# Substitution by substitution: a minibinder for a DUF159 protein

The target was a DUF159 family protein from Novosphingobium.

Target sequence: MSLAYVLDAPAHAIAQALAADANGDVWTGGAVNPGGYAPVVVRGRDGRRRLVPRQWGVPPPPRGQHVVTTVRNVESPFWIGTLRHPEMRCLVPATHFRAGGARRWWRSPDAPIMAFAGIWRDSEVPSFAILTVGVDALSGPANPPASVPLLLTAPQQARWLAQGWKEVDTLVQALHPDRIMPLGD

Starting minibinder sequence: MTLEENLDRLEKRVKKLKSKVDADDFEAELEALKKELKGGKMSQDEYLKLASRVDSFEWRLDKAEDEAAR

Modelled complex:
């Protein structure tokens, strides 16, 4: 089952949670579908974060038929050129996400608004994709999803937006199972 | 800051860039963005799309300014 997420918070709350400028924002909440626009957080030349809309799903590689919403392999030639540039990284805010089954929704126990690691590209349309990782299946929820968004803590968010690839590629690893919990628990 | 205010700021930056390099493509794109904003009522989706394009324009302008400063 493909990744889906919801950002059920208004732009000012998102901006406050991720220490970003709201930037004349109109987002009021809702589900984010592939091909739809949603706010992400980018870091500008002045070092300040801003909330900006991007399309979820980057244009496919040649012969691909569908937009690409997730980054599964950071070593892929399709992704590595984007990943090495901090200015092309973003934070993807979300309140909950679906993974591991059509009715399996997850939230962070740590905060109502999560930040996923993402990248963005400027081609025909500014678009973004979400990095995904596995879940370390030690003492977490029963039957964890095989693939989830890479959740970033606040210090990791600052690193993701600013540091060189060699410093941040270590963030791309299996998520500790206590970072997520079933929605409704 | 409103999208209109942001476009006004970007216009000043493009004019300054024109004193150093050929910026005709930036100037043409800026005028198209301004015209689209003036075109009447916008749905939320239309506003988000335009705001995304304005931000992308700024990102490319940033790079051009950096190159011109070398």
């Amino acid at each position: 089952m493909s990744l889906a997420y919801v950002l059920d918070a208004p732009a000012h709350a998102i901006a406050q949670a991720l220490a970003a400028d709201a930037n004349g924002d109109v987002w009021t909440g809702g589900a984010v579908n592939p091909g739809g626009y949603a706010p992400v957080v980018v870091r500008g030349r002045d070092g300040r974060r801003r909330l900006v809309p991007r399309q979820w799903g980057v244009p496919p590689p040649p012969r691909g038929q569908h937009v690409v919403t997730t980054v599964r392999n950071v070593e892929s030639p399709f992704w590595i050129g984007t990943l090495r540039h901090p200015e092309m990284r973003c934070l993807v805010p979300a309140t909950h996400f679906r993974a591991g089954g059509a009715r399996r929704w997850w939230r962070s126990p740590d905060a109502p608004i999560m930040a996923f690691a993402g990248i963005w590209r400027d081609s025909e349309v500014p678009s973004f994709a979400i990095l995904t990782v596995g879940v370390d299946a030690l003492s977490g929820p029963a039957n964890p999803p095989a693939s989830v968004p890479l959740l970033l803590t606040a210090p990791q968010q600052a690193r993701w937006l600013a540091q060189g690839w060699k410093e941040v590629d270590t963030l791309v690893q299996a998520l500790h199972p206590d970072r997520i919990m079933p929605l409704g628990d | 800051m409103t999208l209109e205010e942001n476009l006004d700021r970007l216009e000043k930056r493009v004019k300054k860039l024109k004193s150093k390099v050929d910026a005709d493509d930036f100037e043409a794109e800026l005028e198209a963005l301004k015209k689209e904003l003036k075109g009447g009522k916008m749905s939320q989706d239309e506003y988000l799309k335009l705001a995304s394009r304005v931000d992308s324009f700024e990102w490319r302008l940033d790079k051009a300014e950096d190159e011109a400063a070398r």

All structures and changes in binding described here were predicted by computation, and none was measured.

## 1. S19K+Q44E

The first candidate, S19K+Q44E, was a poorer predicted binder than the starting design. Binder Ser19, on helix 1, had no consistent contact with the target, while Gln44, on helix 3, only grazed the target's Val26 and Thr28.

The candidate could not be placed reliably on the target, so there were no new contacts to interpret. Both substitutions put a charge on a neutral position, but the sparse original contacts did not explain the loss. The starting design was kept.

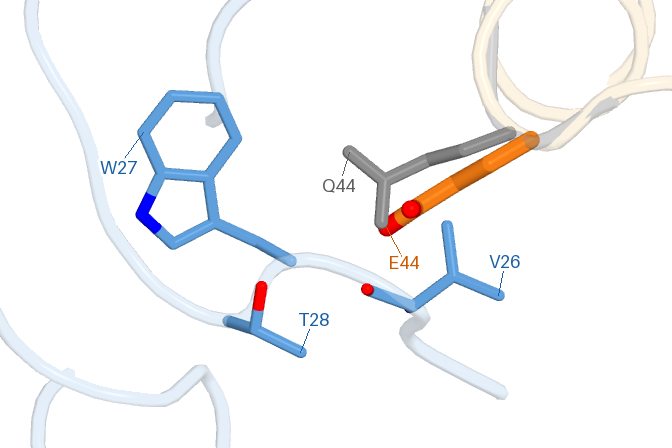
Q44E near target Val26, Trp27 and Thr28, with the candidate overlaid on the earlier design's pose, the old side chain in gray, the new one in orange and target residues in blue. Each close-up shows one of several predicted models, with close polar atoms joined by dashes; some don't hold up in repeat predictions, and the text doesn't count them.

## 2. F26L+Q44E

F26L+Q44E came out behind the starting design in the prediction. Binder Phe26 lay on helix 2 and did not engage the target, and Gln44 sat at the fringe of the interface. No trustworthy bound arrangement emerged with Leu26 and Glu44 in their place.

Sharing two setbacks made Q44E a suspect, but it had a partner each time, and a smaller side chain at position 26 might have disturbed the binder's own packing. Neither substitution was carried forward.

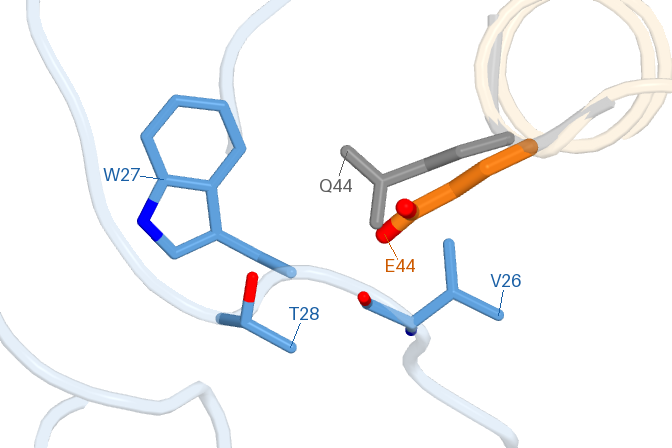
Q44E beside target Val26, Trp27 and Thr28, with the candidate superimposed on the earlier design's pose.

## 3. S52A

With S52A alone, the modelled interaction got stronger. Binder Ser52, on helix 3, had rested against the target's Tyr37 and Pro53 and formed a hydrogen bond to the backbone of Pro53. Alanine gave up that bond and stayed in contact with both rings.

A hydroxyl group must shed water to enter an interface, and the hydrogen bond it makes there does not always repay the cost. A small nonpolar side chain probably suited these rings better, and alanine also favors a helix more than serine does. This candidate became the best design so far.

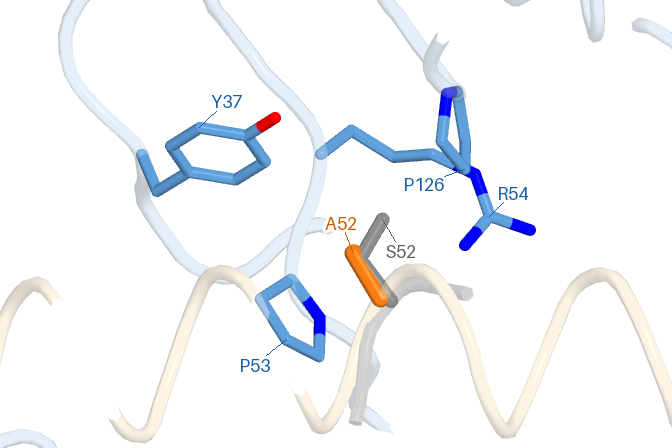
S52A with target Tyr37, Pro53, Arg54 and Pro126.

## 4. K49I+D55E

Added to the Ala52 design, K49I+D55E was computed to be highly unfavorable. Both positions were on helix 3. Binder Lys49 had lain against target Tyr37, while Asp55 had formed salt bridges with the target's Arg50 and Arg54 and touched its Val52. The candidate had no dependable placement on the target.

Glutamate keeps the charge of aspartate but reaches one carbon farther, which may have spoiled the fit to the arginines. Isoleucine, branched and uncharged, may equally have been a poor replacement for a flexible lysine. The effects could not be separated, and both substitutions were dropped.

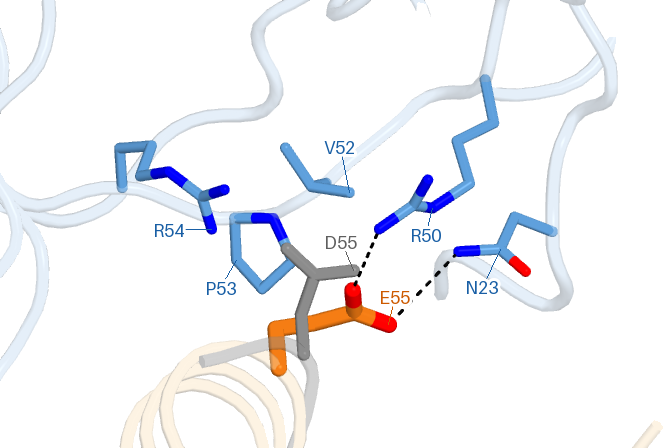
D55E with target Asn23, Arg50, Val52, Pro53 and Arg54.

## 5. R60F

R60F was expected to hurt binding severely. Binder Arg60, on helix 3, had formed a salt bridge with target Asp122 in the starting design, although it only brushed that residue in the best design so far. With phenylalanine there, the binder's position became uncertain.

So light a contact hardly accounted for so large a loss. One plausible reading is that the positive charge still mattered near Asp122, since electrostatic attraction outlasts direct contact, and a nonpolar ring offered the carboxylate no such partner. Arg60 stayed.

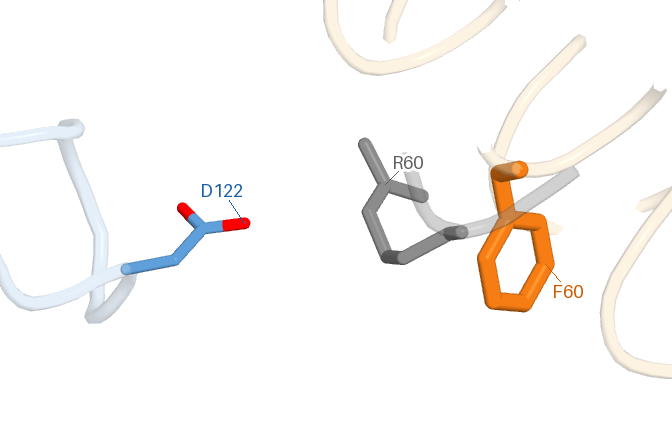
R60F near target Asp122, with the candidate overlaid on the earlier design's pose.

## 6. D45Q+R53K

D45Q+R53K came out far ahead in the prediction. Neither Asp45 nor Arg53, both on binder helix 3, had held a lasting contact with the target. The new Gln45 lay against target Tyr37 and hydrogen-bonded to its backbone, and Lys53 reached target Val125. Glutamine is longer than aspartate and can donate a hydrogen bond, while lysine has a flexible carbon chain that can settle against a valine.

Other contacts shifted too. Binder Gln44 gained a hydrogen bond to the backbone of target Val26, and binder Lys49 now also met Val125. The target's Arg45 lost a backbone hydrogen bond with binder Asp62 and a salt bridge with binder Glu65, but it was also no longer close to the like charge of binder Arg13.

The gain may have come from a better seating of the whole helix, and neither substitution could be credited alone. Both joined Ala52 in the best design so far.

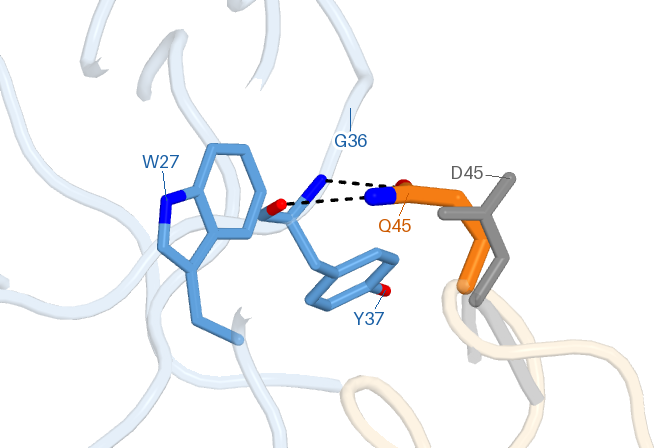
D45Q with target Trp27, Gly36 and Tyr37.

## 7. L48F+R60I

The modelled interaction became much weaker with L48F+R60I. On helix 3, binder Leu48 had nestled among the target's Val26, Trp27, Tyr37 and Pro53, and Arg60 was again paired with target Asp122 in the best design so far. Phe48 kept the other contacts but lost Pro53, and Ile60 had no persistent partner. Binder Gln44 also lost its hydrogen bonds to target Val26 and Thr28.

The larger ring may have fitted the hydrophobic patch less well. This was also the second large loss to accompany a nonpolar residue at position 60, consistent with a need for arginine's charge. The candidate was set aside.

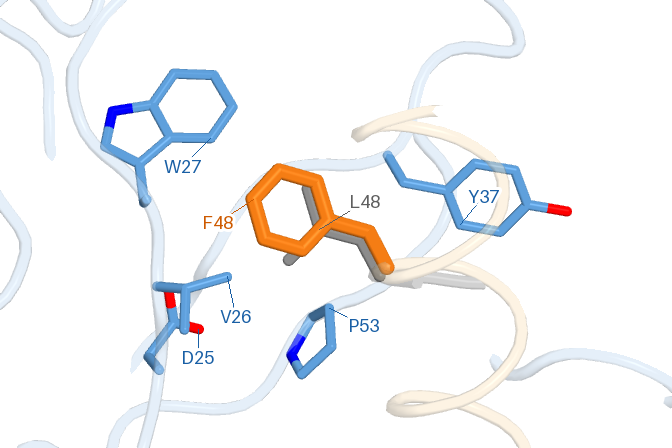
L48F with target Asp25, Val26, Trp27, Tyr37 and Pro53.

## 8. E31R

E31R left predicted binding essentially unchanged. Binder position 31, on helix 2, made no regular contact with the target as either glutamate or arginine. Even a charge reversal apparently mattered little this far from the interface, and Glu31 was retained.

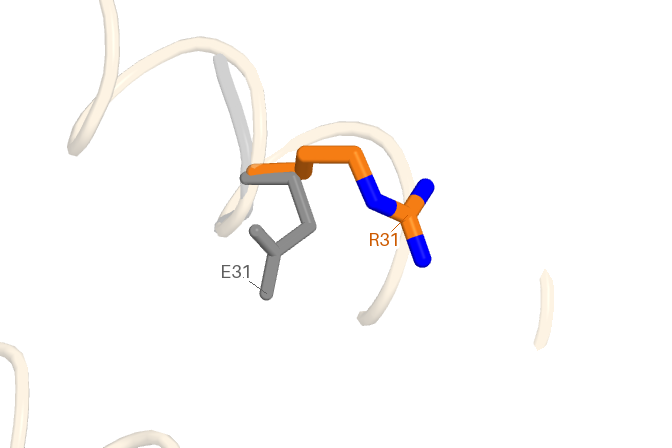
E31R, with no target residue near enough to draw.

## 9. E36D

The E36D candidate came out level with the best design so far in the prediction. The substitution shortened an acidic side chain on binder helix 2 while preserving its charge. Neither version engaged the target, which probably explained the indifference, and the change was not adopted.

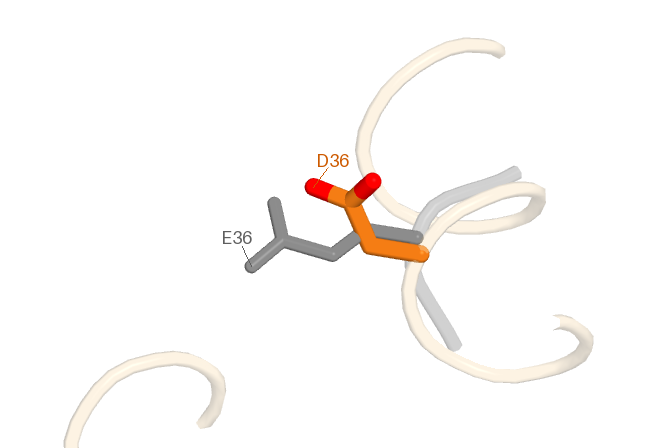
E36D, with no target residue within drawing distance.

## 10. Q44E+Y47V

Q44E+Y47V was computed to be roughly neutral. Binder Gln44 had hydrogen-bonded to target Thr28 and the backbone of Val26, whereas Glu44 bonded to both the side chain and the backbone of Thr28. One turn along helix 3, valine preserved the contact that Tyr47 had made with target Val26. Binder Lys49 and Lys53 both lost touch with target Val125.

Glutamate at position 44 was therefore tolerated in this setting, a caution against blaming it alone for the first two results. The Val125 contacts also seemed dispensable here, unless the other changes compensated for them. The best design so far stayed as it was.

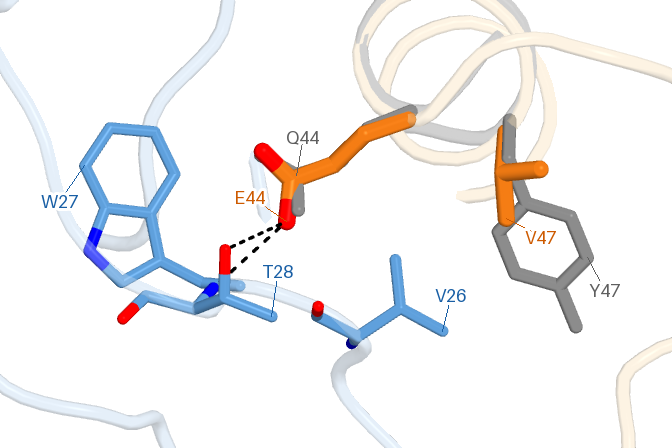
Q44E+Y47V with target Val26, Trp27 and Thr28.

## 11. A52S+D62N

A52S+D62N made a poorer predicted binder. Binder Ala52 had by now been touching target Pro126 as well as Tyr37 and Pro53. Serine restored the hydrogen bond to the Pro53 backbone but lacked the Pro126 contact. Farther along helix 3, Asn62 still lay against target Arg45, with a hydrogen bond replacing the salt bridge of Asp62. The binder's Lys49 and Lys53 again lost target Val125.

The result agreed with the earlier preference for alanine at position 52, although removing a negative charge beside an arginine could also have contributed. Ala52 and Asp62 were kept.

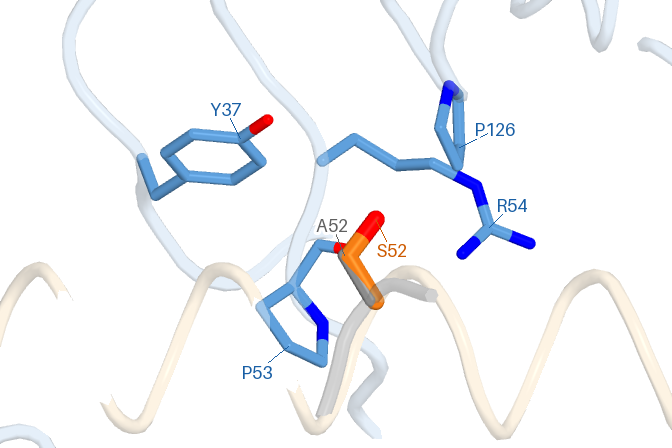
A52S with target Tyr37, Pro53, Arg54 and Pro126.

## 12. E46Q

E46Q was expected neither to help nor to hurt. Binder position 46 lay on helix 3 between two interface residues, yet neither glutamate nor glutamine made a sustained target contact. Successive residues in a helix point about 100 degrees apart, so neighbors in sequence can have very different roles. Glu46 remained.

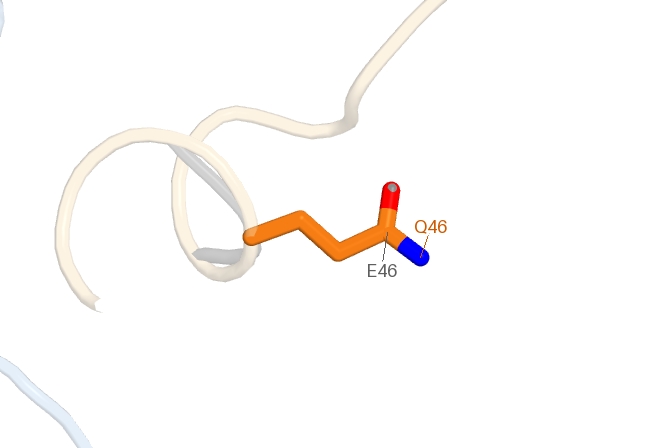
E46Q, with no target residue close enough to show.

## 13. A28K+G39K

With A28K+G39K, the modelled interaction stayed about as strong as before. Binder Ala28 and Gly39, both on helix 2, had no stable contact with the target, and the much longer lysines found none either. The added positive charge brought no evident benefit and was not carried forward.

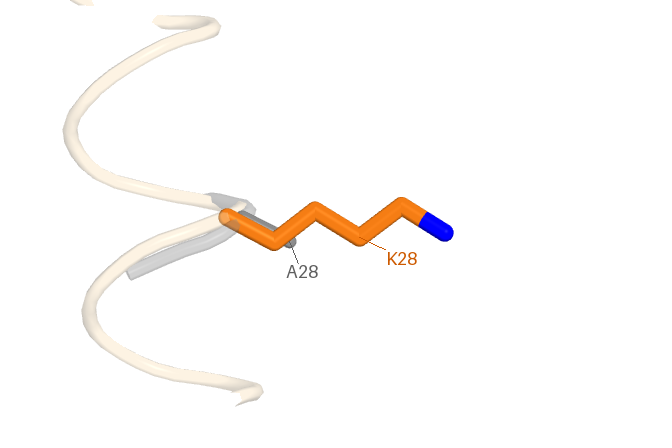
A28K, with no target residue near enough to appear.

## 14. K16A

K16A made no appreciable difference to predicted binding. Binder Lys16, on helix 1, was outside the interface, as was the alanine that replaced it. Alanine's earlier benefit at position 52 thus seemed to depend on its surroundings. Lys16 was left in place.

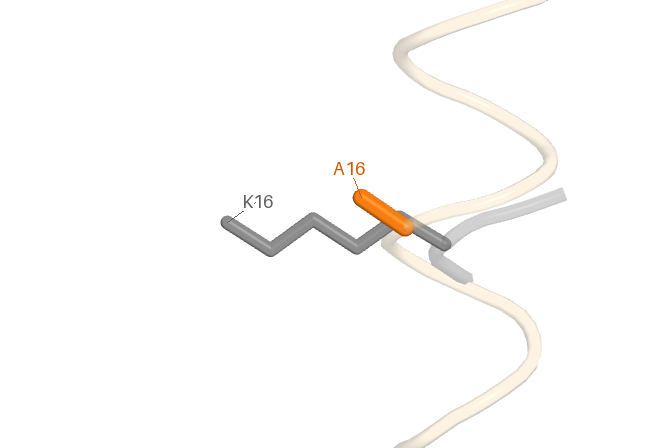
K16A, with no target residue in range to be drawn.

## 15. Y47F

Y47F was on a par with the best design so far in the prediction. Removing the hydroxyl from this helix 3 residue preserved its contact with target Val26. Nearby, binder Gln44 exchanged its hydrogen bonds to the target's Val26 backbone and Thr28 side chain for a bond to the Thr28 backbone.

Tyrosine, phenylalanine and, alongside Q44E, valine had all performed similarly, suggesting that position 47 mainly supplied some nonpolar surface. Tyr47 was retained.

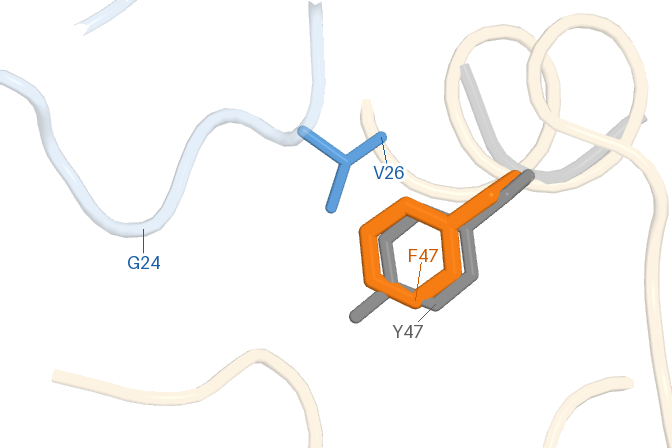
Y47F with target Gly24 and Val26.

## The resulting design

The best design overall was candidate 6, which carried D45Q+S52A+R53K relative to the start. It was a far better predicted binder than the starting design, and its interface was modelled with confidence.

Final sequence: MTLEENLDRLEKRVKKLKSKVDADDFEAELEALKKELKGGKMSQQEYLKLAAKVDSFEWRLDKAEDEAAR

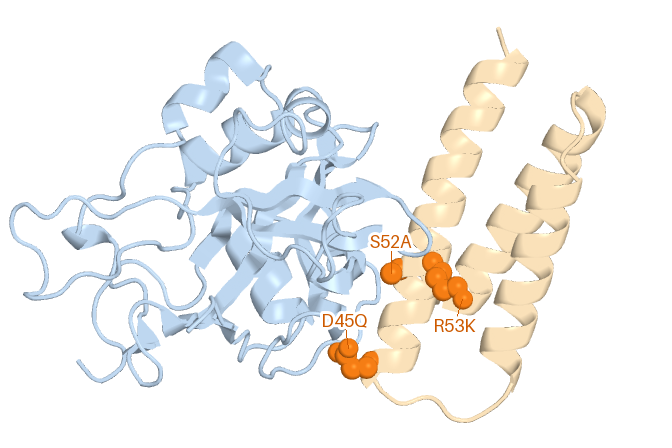
The whole final complex, with the target in pale blue, the binder in pale orange and the side chains changed by D45Q+S52A+R53K as orange spheres.

## What this target wants from a binder

The predictions favored an interface carried by binder helix 3, with a closely fitted nonpolar patch. Leu48, Ala51 and Ala52 together covered the target's Val26, Trp27, Tyr37, Pro53 and Pro126, and alanine in place of serine at position 52 was the only gain traced to a single substitution. Binder Trp59 lay against target Met88, Trp120 and Asp122, although neither it nor Ala51 was varied.

Around that patch, the favored design used Gln44 and Gln45 to hydrogen-bond to the target backbone, and Lys49 and Lys53 to reach target Val125. Gln45 and Lys53 were supported only as a pair, while positions 44 and 47 appeared more forgiving.

Farther along the helix, the predictions favored complementary charges: binder Asp55 facing target Arg50 and Arg54, binder Asp62 and Asp66 facing target Arg45, and binder Arg60 facing target Asp122, which also accepted a hydrogen bond from binder Ser56.

The clearest thing to avoid was a nonpolar residue at position 60. A bulkier side chain at 48, isoleucine at 49, a longer acid at 55 and a neutral residue at 62 also appeared in poorer predicted binders, though each came with a second substitution. Changes confined to positions away from the target left predicted binding about where it was.